Mutating a nanobody against primosomal protein I

The target was primosomal protein I from Klebsiella pneumoniae, in a sequence that may represent a single domain.

Target sequence: MARIRTVKPEFWTDEKVVECSIPARLLFIGLFNFANDMGCLERSPKRLKMQIFPADALDCEPLIQELITHGLLIEYSVNDVCYLQIKGFP

The binder began as a nanobody of 115 residues: QVQLVESGGGLVQAGGSLRLSCAASGFTISSENNYWYRQAPGKEREWVAAIYRRSGKTEYADSVKGRFTISRDNAKNTVYLQMNSLKPEDTAVYYCYVVSLIEYWGQGTQVTVSA

Predicted starting complex, target first:
Amino acid sequence: MARIRTVKPEFWTDEKVVECSIPARLLFIGLFNFANDMGCLERSPKRLKMQIFPADALDCEPLIQELITHGLLIEYSVNDVCYLQIKGFP
Amino acid sequence: QVQLVESGGGLVQAGGSLRLSCAASGFTISSENNYWYRQAPGKEREWVAAIYRRSGKTEYADSVKGRFTISRDNAKNTVYLQMNSLKPEDTAVYYCYVVSLIEYWGQGTQVTVSA
């Protein structure tokens, strides 16, 4: 279930965030609205594309990987289903 | 206008090597993340490798890790994919890819690996 979530002012100057591309930062903020209260969601690039970038020709897979590589997301699996956890979840 | 032009594809025997090039124009390659994708016949396009704009960190799909190396030459505004220990399953059209505010794809270069 989508929720209203906040972005702290410190997000914009965070050393991990500034290493990411602008589309990856936008995806990351969008994840705040679709994660559960523990900051977790299913790793579904197709669903995220439809939810966050419905009118854009973007592939979310490289954006998700970029966020993982720069330490903003943690990837994990439960029963062969992949999930994401938002680090520093508001 | 952003353009990405791949080259260096061809026919190679299993165990061989190829180096793909992606010449970029209309932007500076170090200002954006650079990716390689590939598409085998009848399959969806899949991510292969990434090199990140600020950190210079690289990431690889599990299927190519240890065999492929992505790199860039900022002076030539070119991204490379060094492909070693090639296997028949690496046969595909290889594309370079950039996403800034919108997506840019190259035209693709064919790599065919014979048994």
């Amino acid at each position: 279930m989508a929720r209203i979530r906040t972005v702290k002012p410190e997000f914009w100057t965070d050393e991990k965030v500034v290493e990411c591309s602008i589309p990856a930062r936008l995806l990351f903020i969008g994840l705040f609205n679709f994660a559960n209260d523990m900051g977790c969601l299913e790793r579904s690039p197709k669903r995220l594309k439809m939810q966050i970038f419905p009118a854009d020709a973007l592939d979310c897979e490289p954006l998700i990987q970029e966020l993982i590589t720069h330490g903003l997301l943690i990837e994990y699996s439960v029963n062969d289903v992949c999930y994401l956890q938002i680090k520093g979840f508001p | 206008q952003v353009q990405l032009v791949e080259s260096g594809g061809g026919l190679v025997q299993a165990g061989g090597s190829l180096r793909l090039s992606c010449a970029a124009s209309g932007f500076t390659i170090s200002s954006e993340n650079n990716y390689w994708y590939r598409q085998a016949p009848g399959k969806e396009r899949e991510w292969v490798a990434a090199i990140y704009r600020r950190s210079g960190k690289t990431e690889y799909a599990d299927s190519v890790k240890g065999r492929f190396t992505i790199s860039r030459d900022n002076a030539k505004n070119t991204v490379y994919l060094q492909m070693n220990s090639l296997k028949p399953e690496d046969t595909a059209v290889y594309y370079c890819y950039v996403v800034s505010l919108i997506e840019y794809w190259g035209q693709g270069t064919q790599v065919t690996v014979s048994a």

The site joined two mostly helical stretches of the target. One held Glu19, Ser21, Ile22 and Pro23. The other ran from the loop residues Leu58 and Asp59 through the helical Glu61, Pro62, Leu63, Gln65, Glu66, Thr69 and His70.

All structures and outcomes here came from computational prediction, and none was measured. Residues are numbered sequentially along each chain, without an antibody scheme. Each trial mutated the template, meaning the best design so far. The first template, the starting nanobody, could not be placed reliably on the target.

1. The mutation p.Val99Gly, in the binder's CDR3 loop, decreased predicted affinity. Glycine removed a branched hydrophobic side chain and may have loosened the loop, but neither version had a dependable pose from which to read a cause. Val99 stayed.

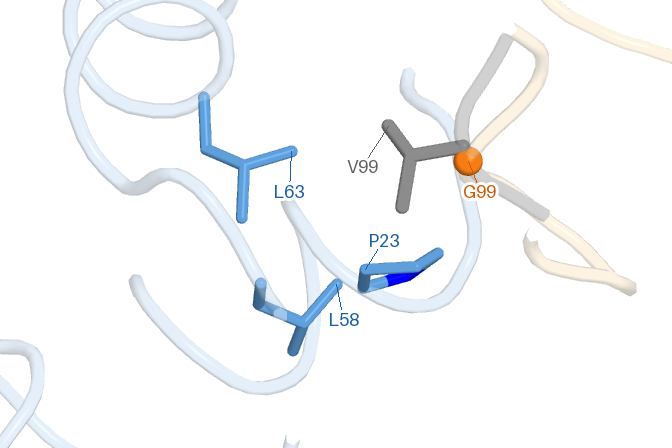
Close-up of p.Val99Gly, with the old side chain gray, the new residue orange, and target Pro23, Leu58 and Leu63 blue. Dashes in these pictures mark polar contacts in a single prediction; only those that persist from model to model count as bonds in the text.

2. Next door in CDR3, p.Ser100Met left predicted affinity about the same. Exchanging a small hydroxyl for a long, nonpolar side chain left the binder's placement unresolved, and the template kept serine.

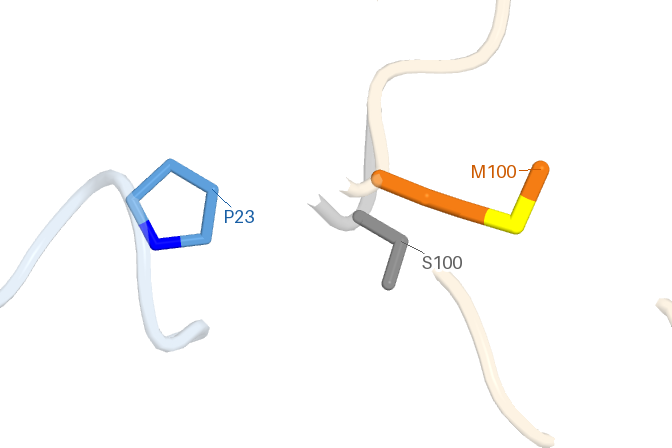
The p.Ser100Met mutation with target Pro23.

3. With p.Arg53Lys in CDR2, the nanobody was predicted to bind better. A credible pose emerged, in which Lys53 lay against target Glu19, though also near the like charge of target Arg25. Both side chains are positive, and with no earlier pose to compare, lysine's advantage was unexplained. This design became the template.

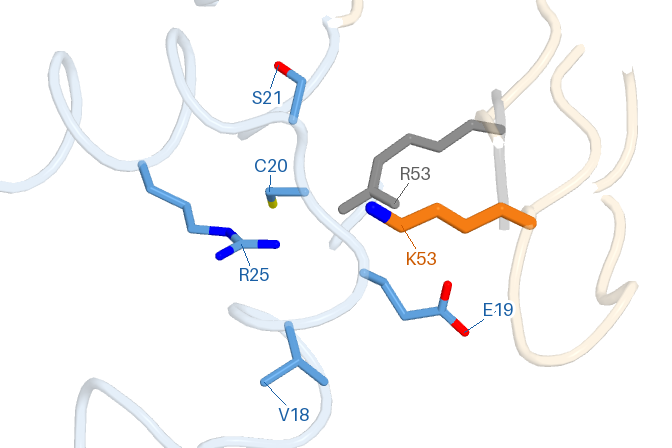
The p.Arg53Lys mutation with target Val18, Glu19, Cys20, Ser21 and Arg25.

4. In CDR3, p.Ser100Lys made a poorer predicted binder. Serine had grazed target Ser21, Ile22 and Pro23, whereas lysine brushed only Pro23. Elsewhere, binder Tyr52 gained contact with target Thr69, but binder Ser55 lost its hydrogen bond to target Glu19. The long, charged side chain may have shifted the binder without finding a partner of its own. It was discarded.

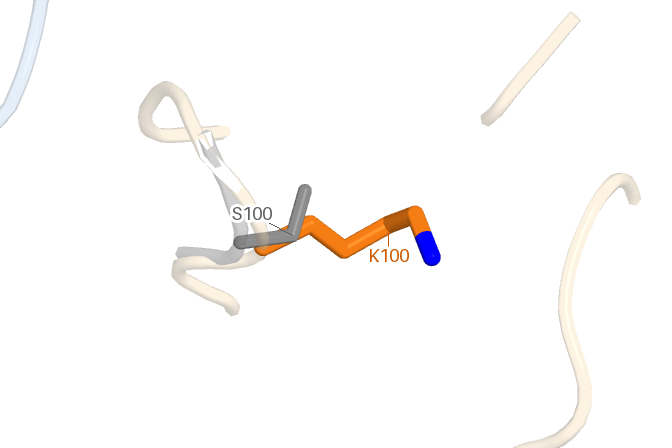
The p.Ser100Lys mutation, with the old binder laid onto the new pose.

5. The CDR3 mutation p.Glu103Gln increased predicted affinity. Both residues rested against target Leu58 and Asp59 and hydrogen-bonded to the Asp59 backbone. Glutamine has nearly the shape of glutamate without its negative charge, so the gain plausibly came from easing repulsion beside an acidic target residue. Gln103 was carried forward.

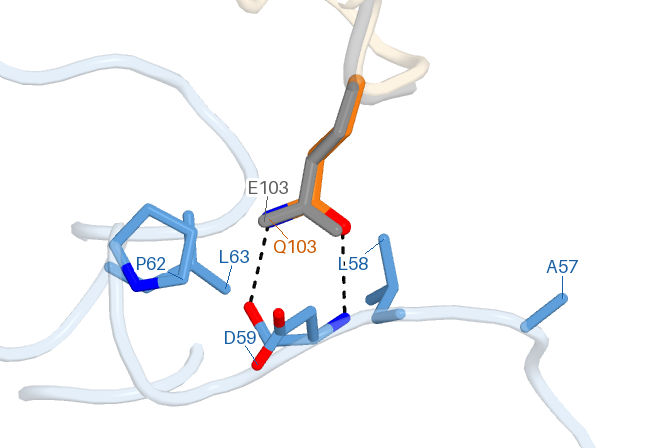
The p.Glu103Gln mutation with target Ala57, Leu58, Asp59, Pro62 and Leu63.

6. In CDR2, p.Tyr52Ser gave a better predicted binder. Tyrosine had contacted target His70 and hydrogen-bonded to the backbone of target Thr69, while serine only skimmed Glu19 and His70. However, binder Tyr35 gained a hydrogen bond to His70, and binder Glu59 came to rest on Thr69. Removing the bulky ring may have let these neighbours settle against the helix. The template took on Ser52.

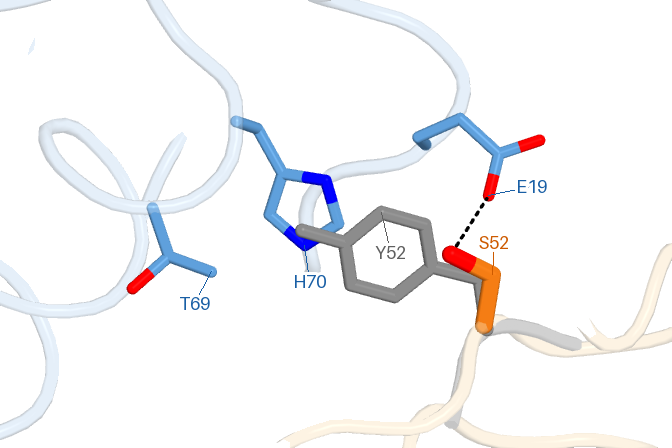
The p.Tyr52Ser mutation with target Glu19, Thr69 and His70.

7. This trial combined p.Asn33Asp, p.Asn34Met and p.Tyr35Phe in CDR1 with p.Ser52Leu in CDR2, and predicted affinity increased. Asp33 kept asparagine's hydrogen bond to target His70, lost the one to the target Glu19 backbone, and sat near the like charge of target Glu66. Position 34 made no consistent contact before or after. Phe35 still leaned on Glu66 but, lacking the hydroxyl, no longer bonded to His70. Leu52 replaced serine's glancing contacts with packing against target Thr69 and His70. Meanwhile, binder Lys53 gained a hydrogen bond to the Glu19 backbone and was no longer near target Arg25, and binder Arg54 formed a salt bridge with Glu19. Better packing and charge pairing may have outweighed the lost bonds, though no single mutation could be credited. All four entered the template.

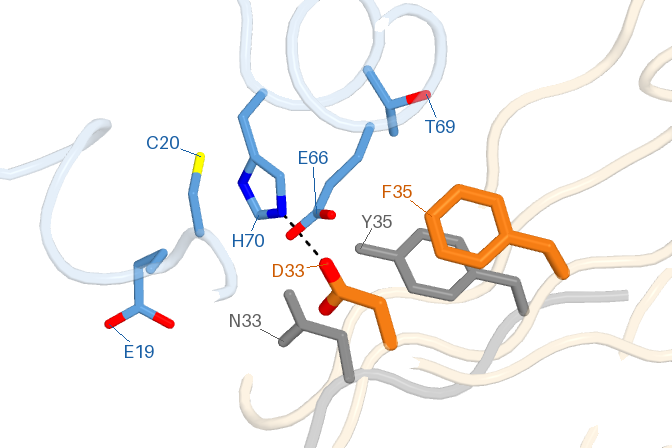
The p.Asn33Asp and p.Tyr35Phe mutations with target Glu19, Cys20, Glu66, Thr69 and His70.

8. With p.Gln103Gly in CDR3, the design was predicted to bind far worse. Glycine retained neither glutamine's packing against target Leu58 and Asp59 nor its hydrogen bond to the Asp59 backbone. Binder Leu101 also parted from target Ile22, suggesting that glutamine had helped position the wider loop. Gln103 remained.

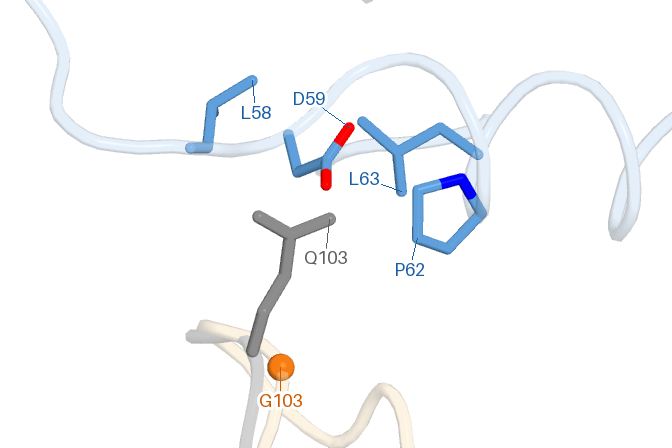
The p.Gln103Gly mutation with target Leu58, Asp59, Pro62 and Leu63.

9. Also in CDR3, p.Val99Tyr lowered predicted affinity. Tyrosine preserved valine's contact with target Ser21 and reached Pro23 as well, but binder Leu101 lost its hold on target Ile22. The larger ring may have gained its contact by displacing a more useful one. Valine was retained.

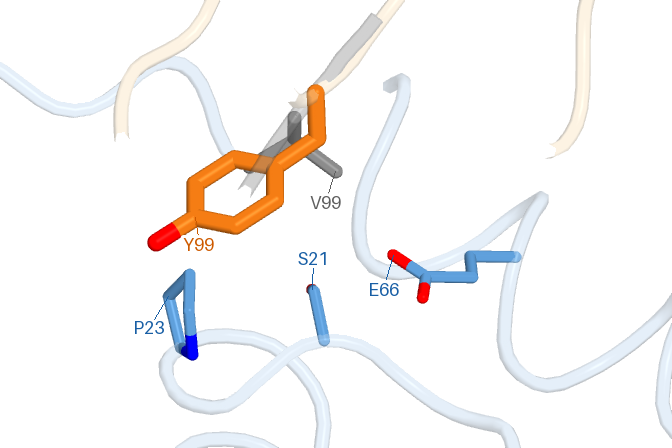
The p.Val99Tyr mutation with target Ser21, Pro23 and Glu66.

10. The CDR2 mutation p.Leu52Lys produced a poorer predicted binder. Like leucine, lysine lay against target Thr69 and His70, and it added a hydrogen bond to the Thr69 backbone. The contacts alone did not explain the decline, although partly shielding a charge from water can cost more than a hydrogen bond repays. Leu52 stayed.

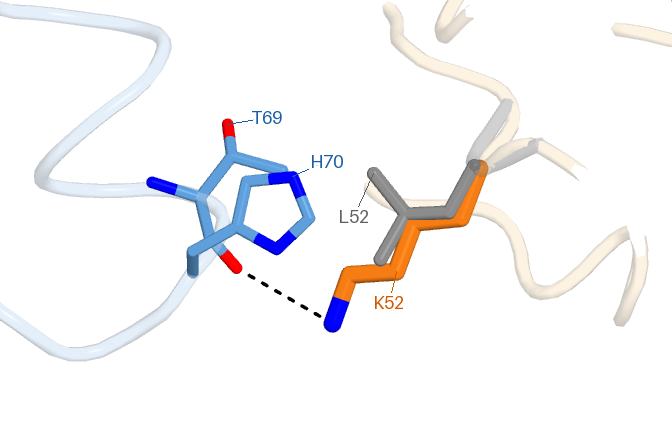
The p.Leu52Lys mutation with target Thr69 and His70.

11. Back in CDR3, p.Gln103Asn decreased predicted affinity sharply. Asparagine still touched target Leu58 and bonded to the backbones of Ala57 and Asp59, but no longer packed against Asp59. The wider interface rearranged: binder Val99 moved from target Ser21 to Glu66, and binder Phe35 and Tyr37 picked up target Gln65 and Glu61, respectively. Binder Leu101 lost target Ile22, and binder Trp105 lost target Pro62. An amide one carbon shorter may have reached the target loop only by pulling the binder out of position. The template was unchanged.

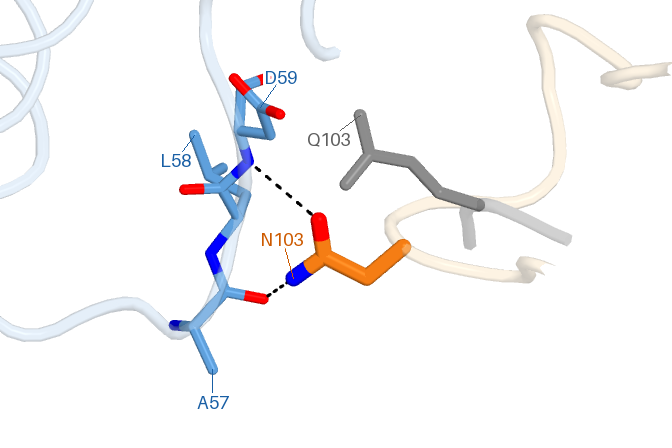
The p.Gln103Asn mutation with target Ala57, Leu58 and Asp59, the old binder laid onto the new pose.

12. This trial joined p.Leu52Gln in CDR2 with p.Tyr97Asn, p.Val99Arg and p.Ser100Lys in CDR3, giving a much poorer predicted binder. In the template, Leu52 had met target Thr69 and His70, Tyr97 had met Pro62, Val99 had met Ser21, and Ser100 had grazed Ser21 through Pro23. The variant could not be placed with confidence. Replacing packing side chains with polar or charged ones was a likely cause, but their separate effects were unknown, and none was kept.

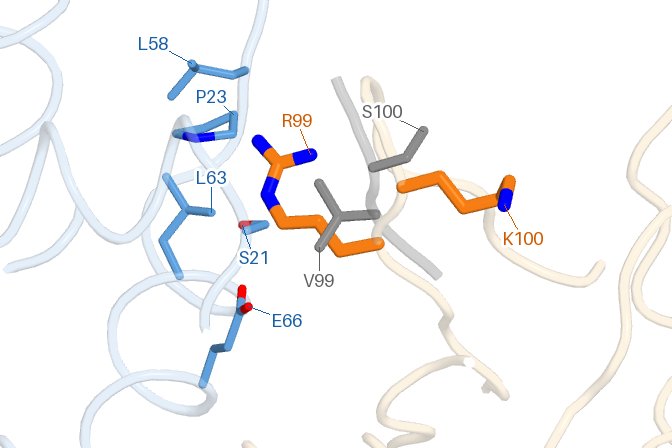
The p.Val99Arg and p.Ser100Lys mutations with target Ser21, Pro23, Leu58, Leu63 and Glu66.

13. With p.Tyr97Ala alone in CDR3, predicted affinity fell steeply. Tyrosine had rested on target Pro62, and with alanine no reliable pose remained. Aromatic rings pair well with proline's ring, and a methyl group probably could not replace that surface. The template kept Tyr97.

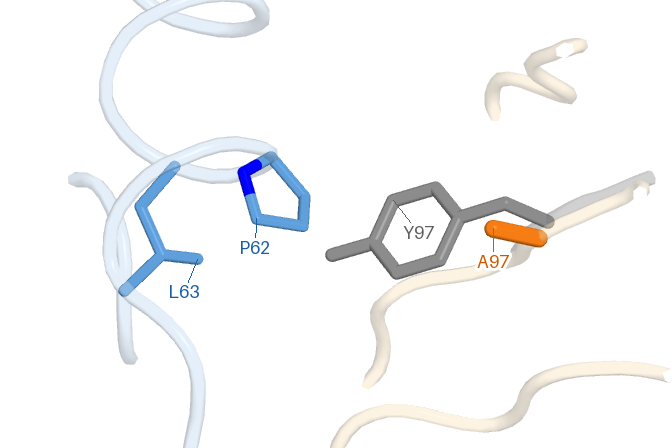
The p.Tyr97Ala mutation with target Pro62 and Leu63.

14. Further along CDR3, p.Leu101Phe made little difference to predicted affinity. Either hydrophobic side chain lay against target Ile22, although with phenylalanine binder Leu52 lost contact with target Thr69. The position seemed to tolerate extra bulk without profiting from it, and leucine stayed.

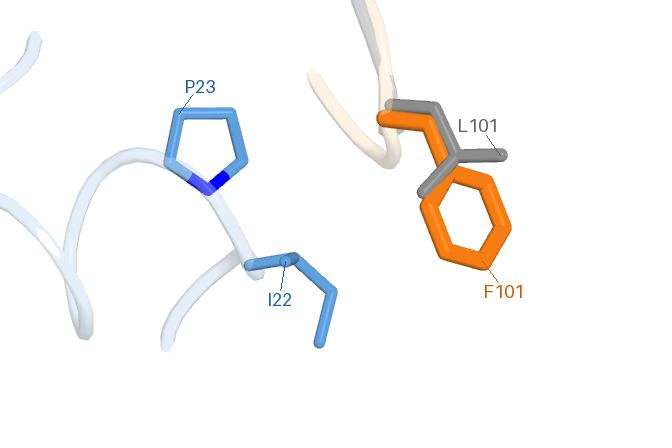
The p.Leu101Phe mutation with target Ile22 and Pro23.

15. The CDR2 reversion p.Lys53Arg was predicted to bind about as well as the template. Arginine kept lysine's packing and backbone hydrogen bond at target Glu19, adding a salt bridge to it and a bond to the target Val18 backbone. It also approached the positive target Arg25, which may have offset those gains. Lys53 remained, although its advantage in trial 3 apparently depended on the surrounding sequence.

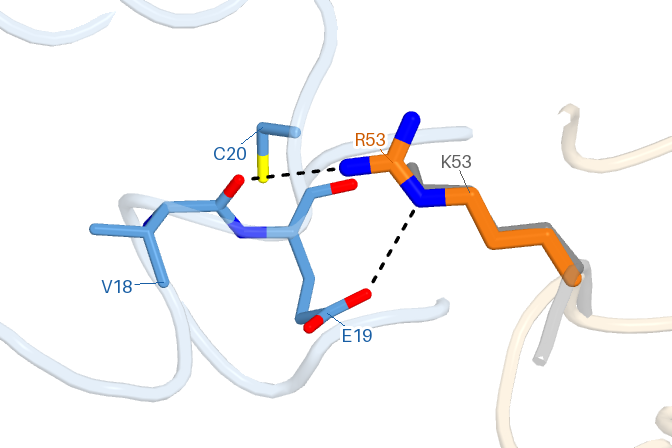
The p.Lys53Arg mutation with target Val18, Glu19 and Cys20.

16. In the binder's CDR2, p.Glu59Gln left predicted affinity essentially unchanged. Glutamine maintained the contact with target Thr69 and added a hydrogen bond to its backbone. Unlike position 103, this position touched a neutral residue, so there may have been little repulsion to relieve. The mutation was not adopted.

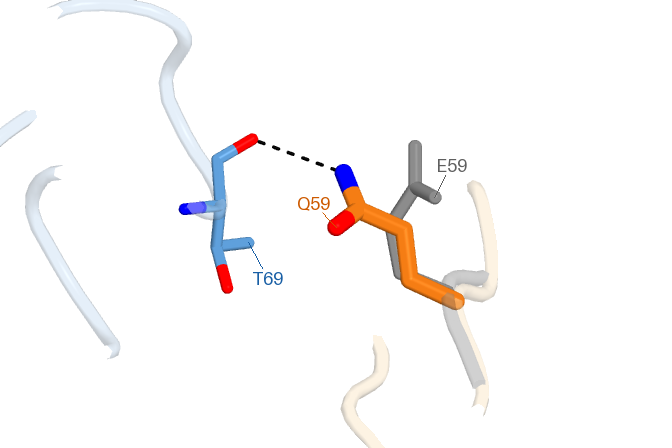
The binder's p.Glu59Gln mutation with target Thr69.

The best design overall was the template from trial 7, a far better predicted binder than the start, with a confidently modelled interface. Relative to the starting nanobody, it carried p.Asn33Asp, p.Asn34Met, p.Tyr35Phe, p.Tyr52Leu, p.Arg53Lys and p.Glu103Gln.

Final sequence: QVQLVESGGGLVQAGGSLRLSCAASGFTISSEDMFWYRQAPGKEREWVAAILKRSGKTEYADSVKGRFTISRDNAKNTVYLQMNSLKPEDTAVYYCYVVSLIQYWGQGTQVTVSA

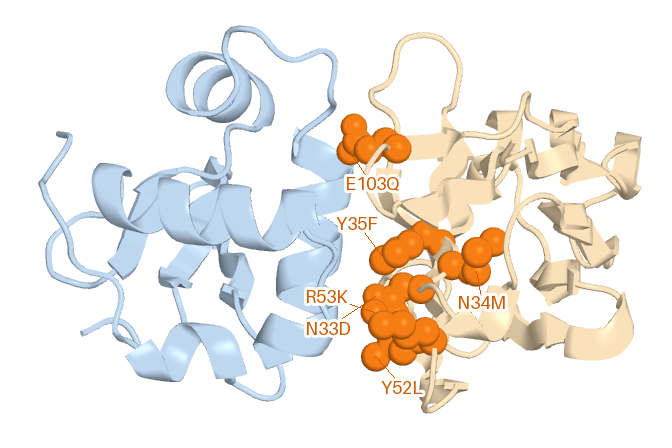
The whole final complex, with the target pale blue, the binder pale orange, and side chains that differ from the start as orange spheres.

Against this target, the predictions most clearly favored two CDR3 residues: an aromatic Tyr97 on target Pro62, and a neutral Gln103 long enough to lie along target Leu58 and Asp59. Between them, they favored a compact valine at 99 against target Ser21 and accepted leucine or phenylalanine at 101 against target Ile22.

In CDR2, the preferred model had an uncharged, medium-sized Leu52 on target Thr69 and His70, with positive side chains at 53 and 54 facing target Glu19. Binder position 59 accepted glutamate or glutamine. CDR1 Asp33 and Phe35 met target His70 and Glu66, respectively, while framework Tyr37 and Trp105 met target Pro62 and Trp47 met target Gln65. Neither these five residues nor Arg54 were tested individually.

The predictions disfavored stripping the ring from binder position 97, an acidic or shorter residue at 103, glycine or tyrosine at 99, lysine at 100, and tyrosine or lysine at 52. An added hydrogen bond did not by itself raise predicted affinity, and the steepest declines all came with the loss of existing packing.